User: The target is a P44/Msp2 family outer membrane protein from Cerasicoccus: MTNSKKILAIGAVALLASATQAVAEGGEWYISAKGGANFPDQGLDTGWQIDGGIGYRFFLDESVNKGTDNEFALRLEFNPGFLQNKPSGATNNVNVGRFMGNVLLDVPVIDWAYLYGGLGIGGAYYNVESVDNDFVFAYQGMAGVGFVVAENVKLEVGYRYFTTLDPTLLGFAVTAPKYHAAEAGIRFEF
The starting design is a 91-residue minibinder: NDEEEEEELKESIEKLKELAANIMKSDLEFMKMSVKEYLEKNPDDEEAELVEVQYEIFKAAMDIMIDMMSEPDFVEEAVEKIMERFRRRRR

Predicted complex (target, then binder):
Amino acid sequence: MTNSKKILAIGAVALLASATQAVAEGGEWYISAKGGANFPDQGLDTGWQIDGGIGYRFFLDESVNKGTDNEFALRLEFNPGFLQNKPSGATNNVNVGRFMGNVLLDVPVIDWAYLYGGLGIGGAYYNVESVDNDFVFAYQGMAGVGFVVAENVKLEVGYRYFTTLDPTLLGFAVTAPKYHAAEAGIRFEF
Amino acid sequence: NDEEEEEELKESIEKLKELAANIMKSDLEFMKMSVKEYLEKNPDDEEAELVEVQYEIFKAAMDIMIDMMSEPDFVEEAVEKIMERFRRRRR
């Protein structure tokens, strides 16, 4: 516990220091859209998801792919999204609106491709149709491969893990689903 | 003409900025309430301290983005960068 708080506090300081330094070294805004399929536990059938993003890429190393539209970069992103699943054998939906903040790292591997990975935290709104609603703390991880497909345009394919703290429904704590997803999307930088 | 397109772009970016910032602020408020409720319901949970720290990291990250979008020249600089990239694409 104490060591975990130290690690997270160091991470927060590093994020703040990196953002300050990267503003001096340059960067770019972006918007994104992703779609995917998610595979939860807790008796939910496979469902679908859609996500948007608005964020900023902080260029981290001027010598890595400088001027190539495939830079080594840290991303800070606000990521609203929507997931829909059905409990097995049910007609009602479990809808989730997520409102996540992500930190990602883009690592070029060749001139036209990069690996990315990131972590996110935020809030999620559960809407279990005909049952109840709740807003809870949420967290996620994502990783994948990206491709430079045009100037200022990236295509990404990857994996996302998403879950929340247990929501309260009808006065009872309910075990939060753990969502595993395969997703693909596009990013426009400016 | 290009001046009309630029003014429309500026207005659109201003609206997007305000919408994004408002959603982020609302998210922060709901998350703060959710953390408080979690701590009240789970006082002995080992994850309680971690949730507090995670919220503070998220708040710091969102505050950075909001501050960057709030810079006096943000909209003008964003419009300028988009128009410059649009001209390059036309070539």
Where do they meet?

Advisor: The binder's three helices lie against a largely hydrophobic surface, including the target's strand residues W29, L76, F78, F99, F135, F137 and F190, and its helical A12. Every structure and effect described here is computed, and none is confirmed by experiment.

User: Is the binder change L16Y predicted to compromise recognition of the target?

Advisor: Yes, predicted recognition suffers. The binder's L16, in helix 1, has no stable target contact, and the variant finds no reliable pose. The bulkier ring may disturb nearby packing, but the contacts don't show why.

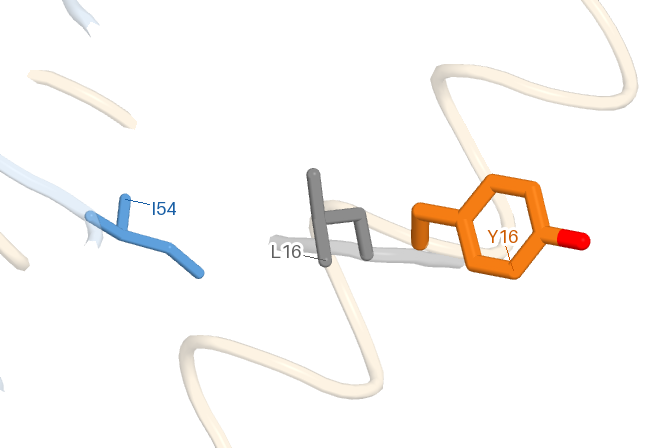
L16Y near the target's I54, with the old side chain gray, the new one orange and target residues blue. Throughout, dashed lines are the polar contacts of just the one model drawn; the description keeps to bonds found in a majority of the models.

User: Briefly: F58N and predicted binding?

Advisor: It impairs it. The binder's F58, in helix 2, rests on the target's G101, I121 and G122, whereas asparagine yields no dependable pose. Glycines leave room on a strand's surface that a ring can cover and a small polar amide probably cannot.

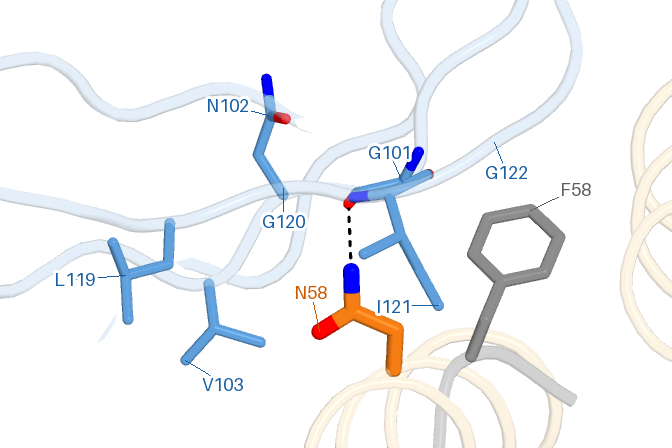
F58N with the target's G101, I121 and G122.

User: Assess whether the D27L variant is likely to gain or lose affinity.

Advisor: It is likely to lose a great deal. The binder's D27, in helix 1, touches the target's F99, and with leucine the complex becomes uncertain. An aromatic neighbor evidently doesn't guarantee that a hydrophobic replacement will suit.

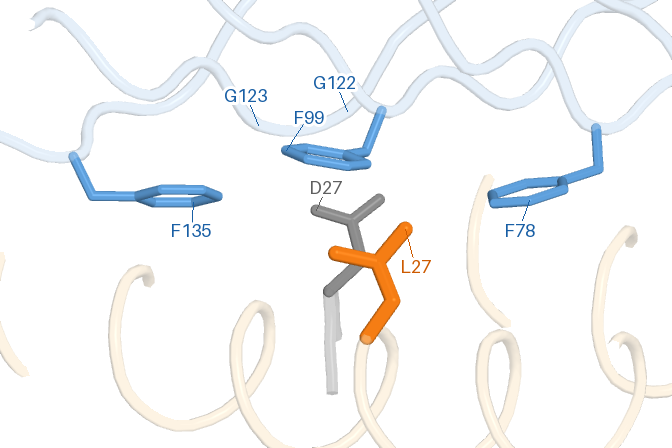
D27L with the target's F78, F99 and G123.

User: Explain what A60G does to modelled binding.

Advisor: It impairs modelled binding. The binder's A60 has no consistent target contact, yet glycine leaves the pose unsettled. Its flexibility may destabilize helix 2.

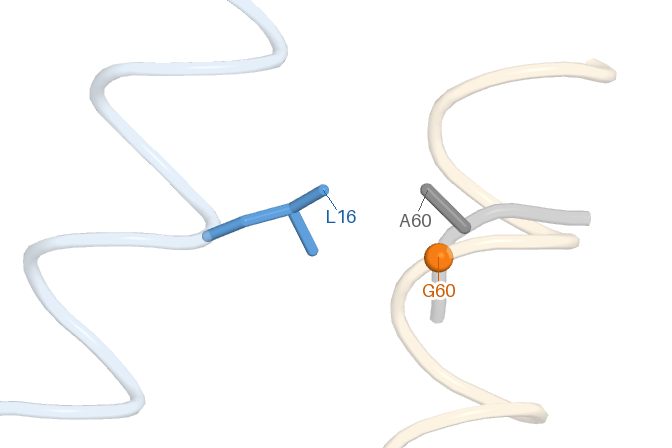
A60G near the target's L16.

User: True or false: A60I makes the design a weaker binder in the prediction.

Advisor: False, predicted binding barely shifts. Isoleucine reaches the target's V13 and L16, which alanine does not, but these contacts bring no clear benefit. The starting design remains the parent.

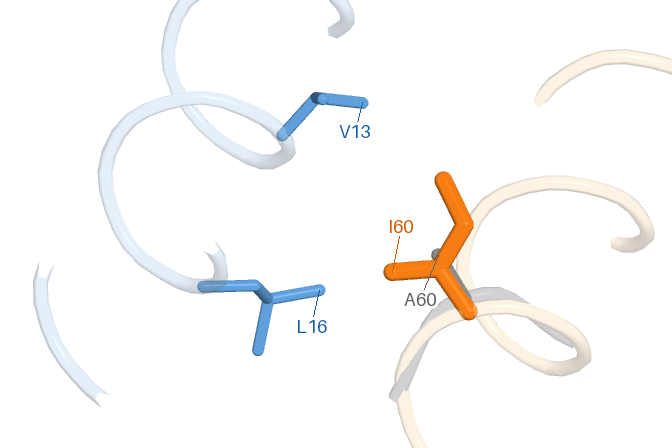
A60I with the target's V13 and L16.

User: Is D27Q expected to compromise recognition?

Advisor: Yes, severely. The parent has aspartate against the target's F99, while the variant has no trustworthy pose. Since leucine and polar glutamine both fare badly, the site may need aspartate's compactness, its charge, or both.

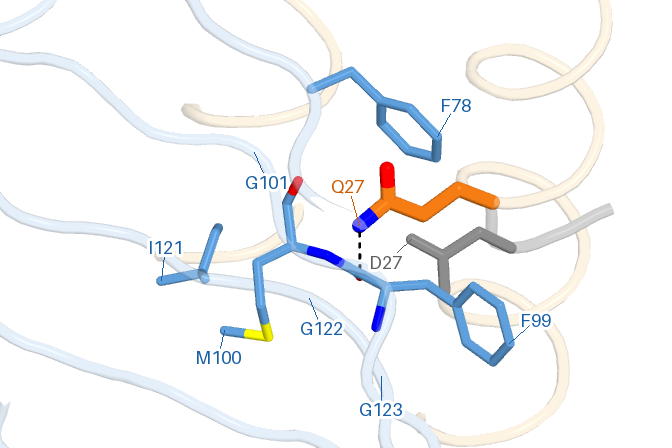
D27Q with the target's F99, G122 and G123.

User: Briefly: I57L and computed binding?

Advisor: It weakens it. The binder's I57, in helix 2, lies against A12 on the target's helix, and leucine gives no secure pose. The side chains are isomers, so the fit probably depends on where they branch.

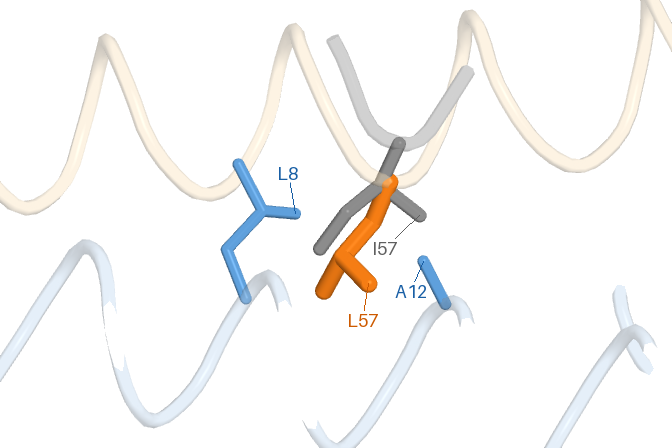
I57L with the target's L8 and A12.

User: Is the F58A variant likely to gain or lose affinity?

Advisor: A large loss is likely. Removing the ring that covers the target's G101, I121 and G122 leaves no reliable complex. Together with asparagine, this suggests that the position needs bulk, and that a small nonpolar group is not enough.

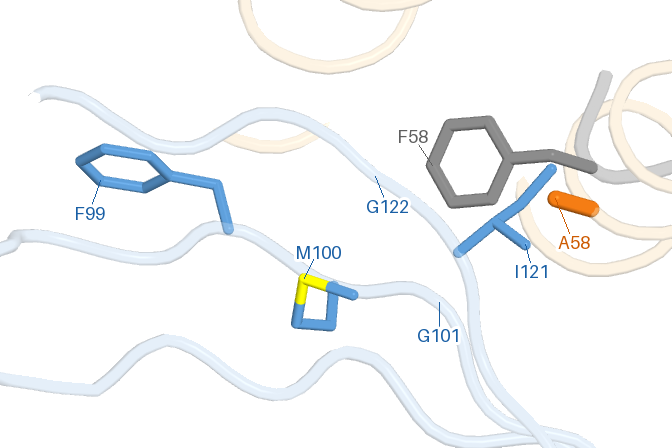
F58A with the target's G101, I121 and G122.

User: Explain what R89P is predicted to do to binding.

Advisor: It sharply impairs predicted binding. The binder's R89, near the end of helix 3, makes no lasting target contact, and the variant's placement is uncertain. Proline lacks a backbone amide hydrogen and may distort the helix beside the binder's R88, which forms a salt bridge with the target's E151.

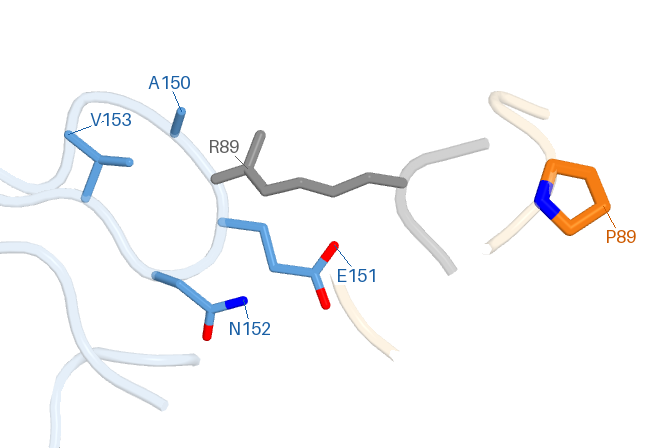
R89P laid onto the parent's pose, near the target's E151 and N152.

User: True or false: I23M makes it a weaker binder in the model.

Advisor: False, it is predicted to bind much more strongly. In helix 1, isoleucine touches the target's F78 and F99, while methionine keeps F78 and trades F99 for P80. Its longer, flexible chain probably settles better along this nonpolar patch. The I23M variant becomes the parent.

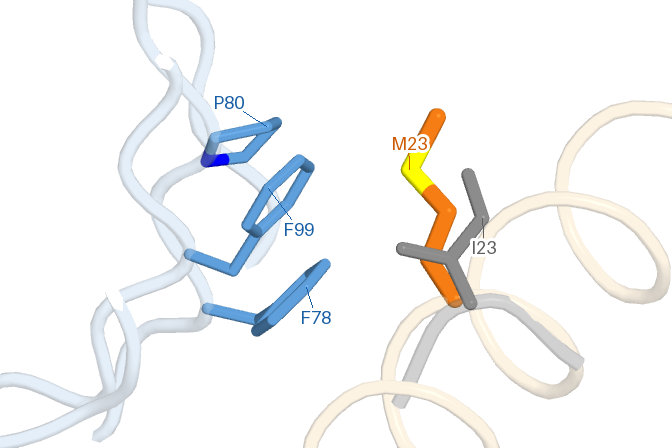
I23M with the target's F78, P80 and F99.

User: Does M65I compromise predicted recognition?

Advisor: Yes, it does. In this parent, M65 of helix 2 touches the target's L76 and E77, and isoleucine adds W29. Salt bridges also appear from the binder's E47 and R85 to the target's K5 and E151, respectively. However, the binder's Y38 leaves the target's L165, and its V51 leaves the target's F137. Branching close to the backbone may shift how the helix sits.

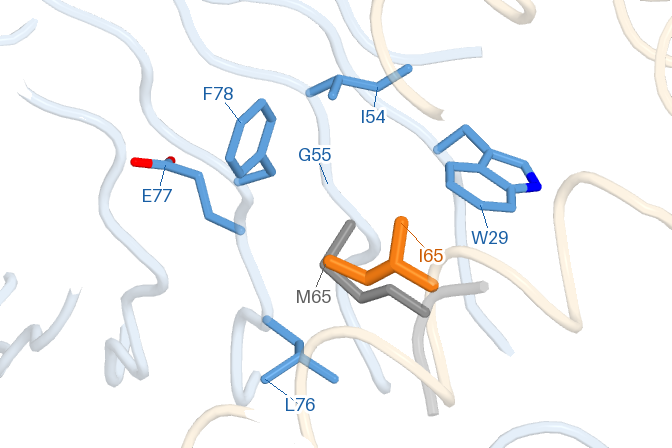
M65I with the target's W29, L76 and E77.

User: Briefly: E49F and expected binding?

Advisor: It greatly impairs it. The parent's E49, in helix 2, forms a salt bridge with the target's K5, whereas phenylalanine leans on the target's M1. Helix 1 also rearranges its contacts: F30 gains the target's G123 and V136, for example, while V35 loses the target's F137. A ring against the chain's tip seems a poor trade for the charge pair.

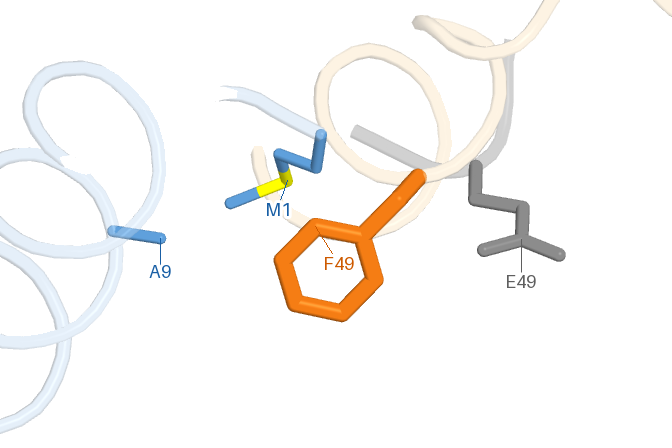
E49F with the target's M1 and A9, the old binder laid onto the new pose.

User: Assess whether the M68Y variant is likely to gain or lose affinity.

Advisor: It is likely to lose heavily. The binder's M68, in helix 2, nestles among the target's W29, Y56 and F58, and tyrosine gives no convincing pose. Methionine can bend between aromatic rings where another rigid ring probably crowds them.

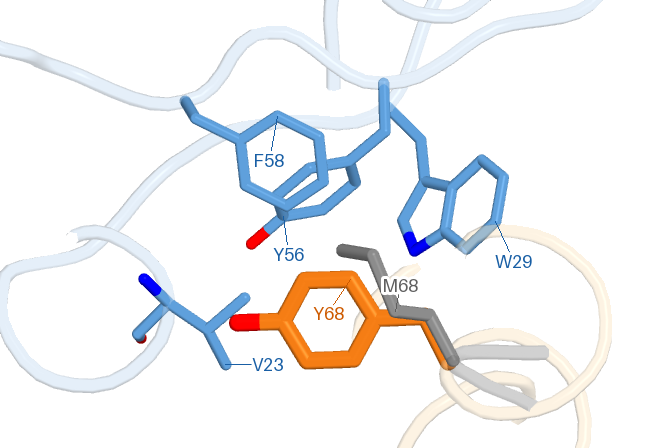
M68Y with the target's W29, Y56 and F58.

User: Explain what M62W does to computed binding.

Advisor: It badly impairs computed binding. The parent's M62, also in helix 2, contacts the target's F78 and G101. With tryptophan the pose is unresolved, plausibly because the indole is too large for the space.

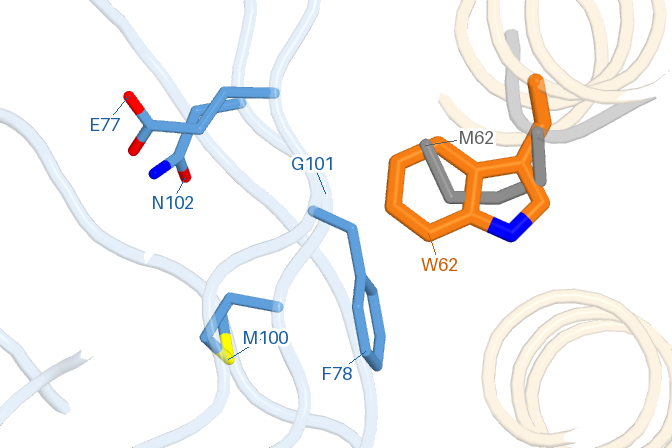
M62W with the target's F78 and G101.

User: True or false: R85H weakens predicted binding.

Advisor: True, it is predicted to be weaker. In helix 3, R85 lies against the target's N152 and hydrogen bonds to the target's E189 backbone. Histidine touches the target's F188 instead, and the binder's I82 loses the target's F190. The shorter side chain probably cannot reach arginine's polar partners.

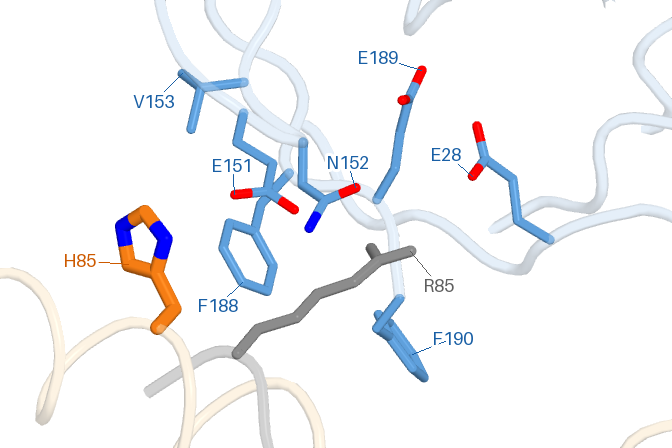
R85H with the target's N152, F188, E189 and F190.

User: Is M65L predicted to compromise recognition?

Advisor: No, predicted recognition improves. Leucine keeps methionine's contacts with the target's L76 and E77 and adds W29 and F78, while the binder's I57 gains the target's V13. Isoleucine also reaches W29 but does worse, so the benefit may come from branching farther out and reaching F78. The variant carrying I23M and M65L is now the parent.

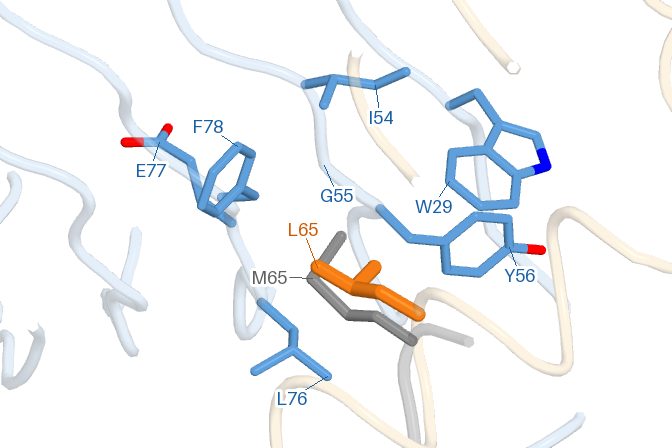
M65L with the target's W29, L76, E77 and F78.

User: Briefly: Y38V and modelled binding?

Advisor: It improves it. Tyrosine in helix 1 touches the target's L165, while valine has no regular target partner. Elsewhere, the binder's A20, S34 and I64 gain the target's I54, F137 and L16, respectively, although its I57 loses the target's A9 and V13. Removing the ring may let the helices seat better. Y38V joins the parent.

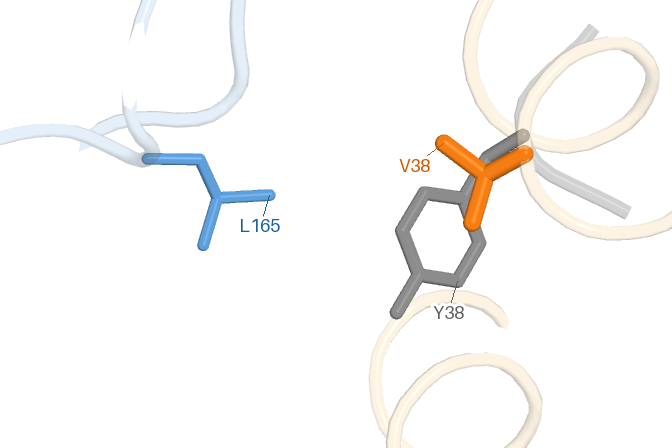
Y38V with the target's L165.

User: Is the A78S variant likely to gain or lose affinity?

Advisor: It is likely to lose substantially. Both alanine and serine touch the target's F190 from helix 3, but contacts shift in helix 1. The binder's A20 loses the target's I54, and its M31 exchanges the target's G123 and F135 for I121. A hydroxyl may sit poorly against the ring, though the contacts don't explain the size of the loss.

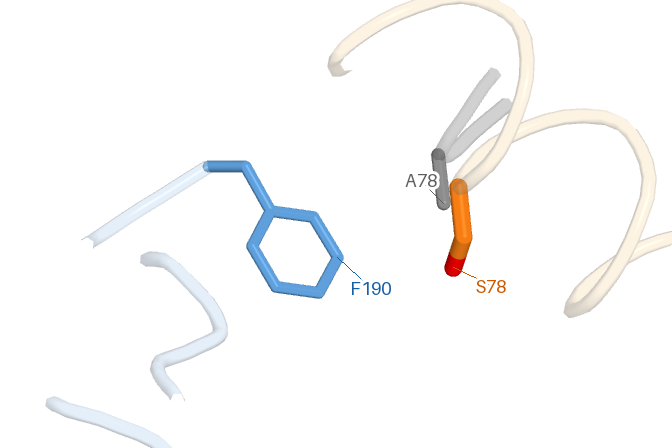
A78S with the target's F190.

User: Which design is best overall?

Advisor: The one combining I23M, Y38V and M65L, which has a confidently modelled interface and is predicted to bind far better than the start.
Its sequence is: NDEEEEEELKESIEKLKELAANMMKSDLEFMKMSVKEVLEKNPDDEEAELVEVQYEIFKAAMDILIDMMSEPDFVEEAVEKIMERFRRRRR

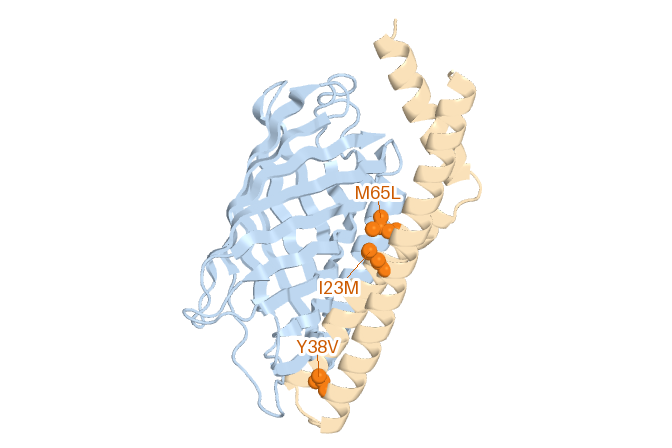
The final complex, with the target pale blue, the binder pale orange and side chains that differ from the start as orange spheres.

User: What does this target want from a binder?

Advisor: The predictions favor closely fitted hydrophobic side chains. In helix 2, that means a large ring at 58 over the target's G101, I121 and G122, isoleucine at 57 against its A12, and leucine at 65 against its W29, L76 and F78. They also favor flexible methionines at binder positions 23, 62 and 68 beside the target's aromatic rings, alanine at 78 against its F190, and valine over tyrosine at 38. The binder's F30 and M31 cover the target's F135, though no variant tests them.

The favored polar residues are the binder's D27, E49 and R85, which in the final model hydrogen bond to the target's backbone at G123, M1 and E189, respectively.

The predictions argue against aromatic replacements at binder positions 16, 49, 62 and 68, small residues at 58, isoleucine at 65, serine at 78, and helix breakers at 60 and 89. They also caution against chasing extra contacts, since A60I adds some without a predicted gain, while Y38V gives up its own and is predicted to bind better.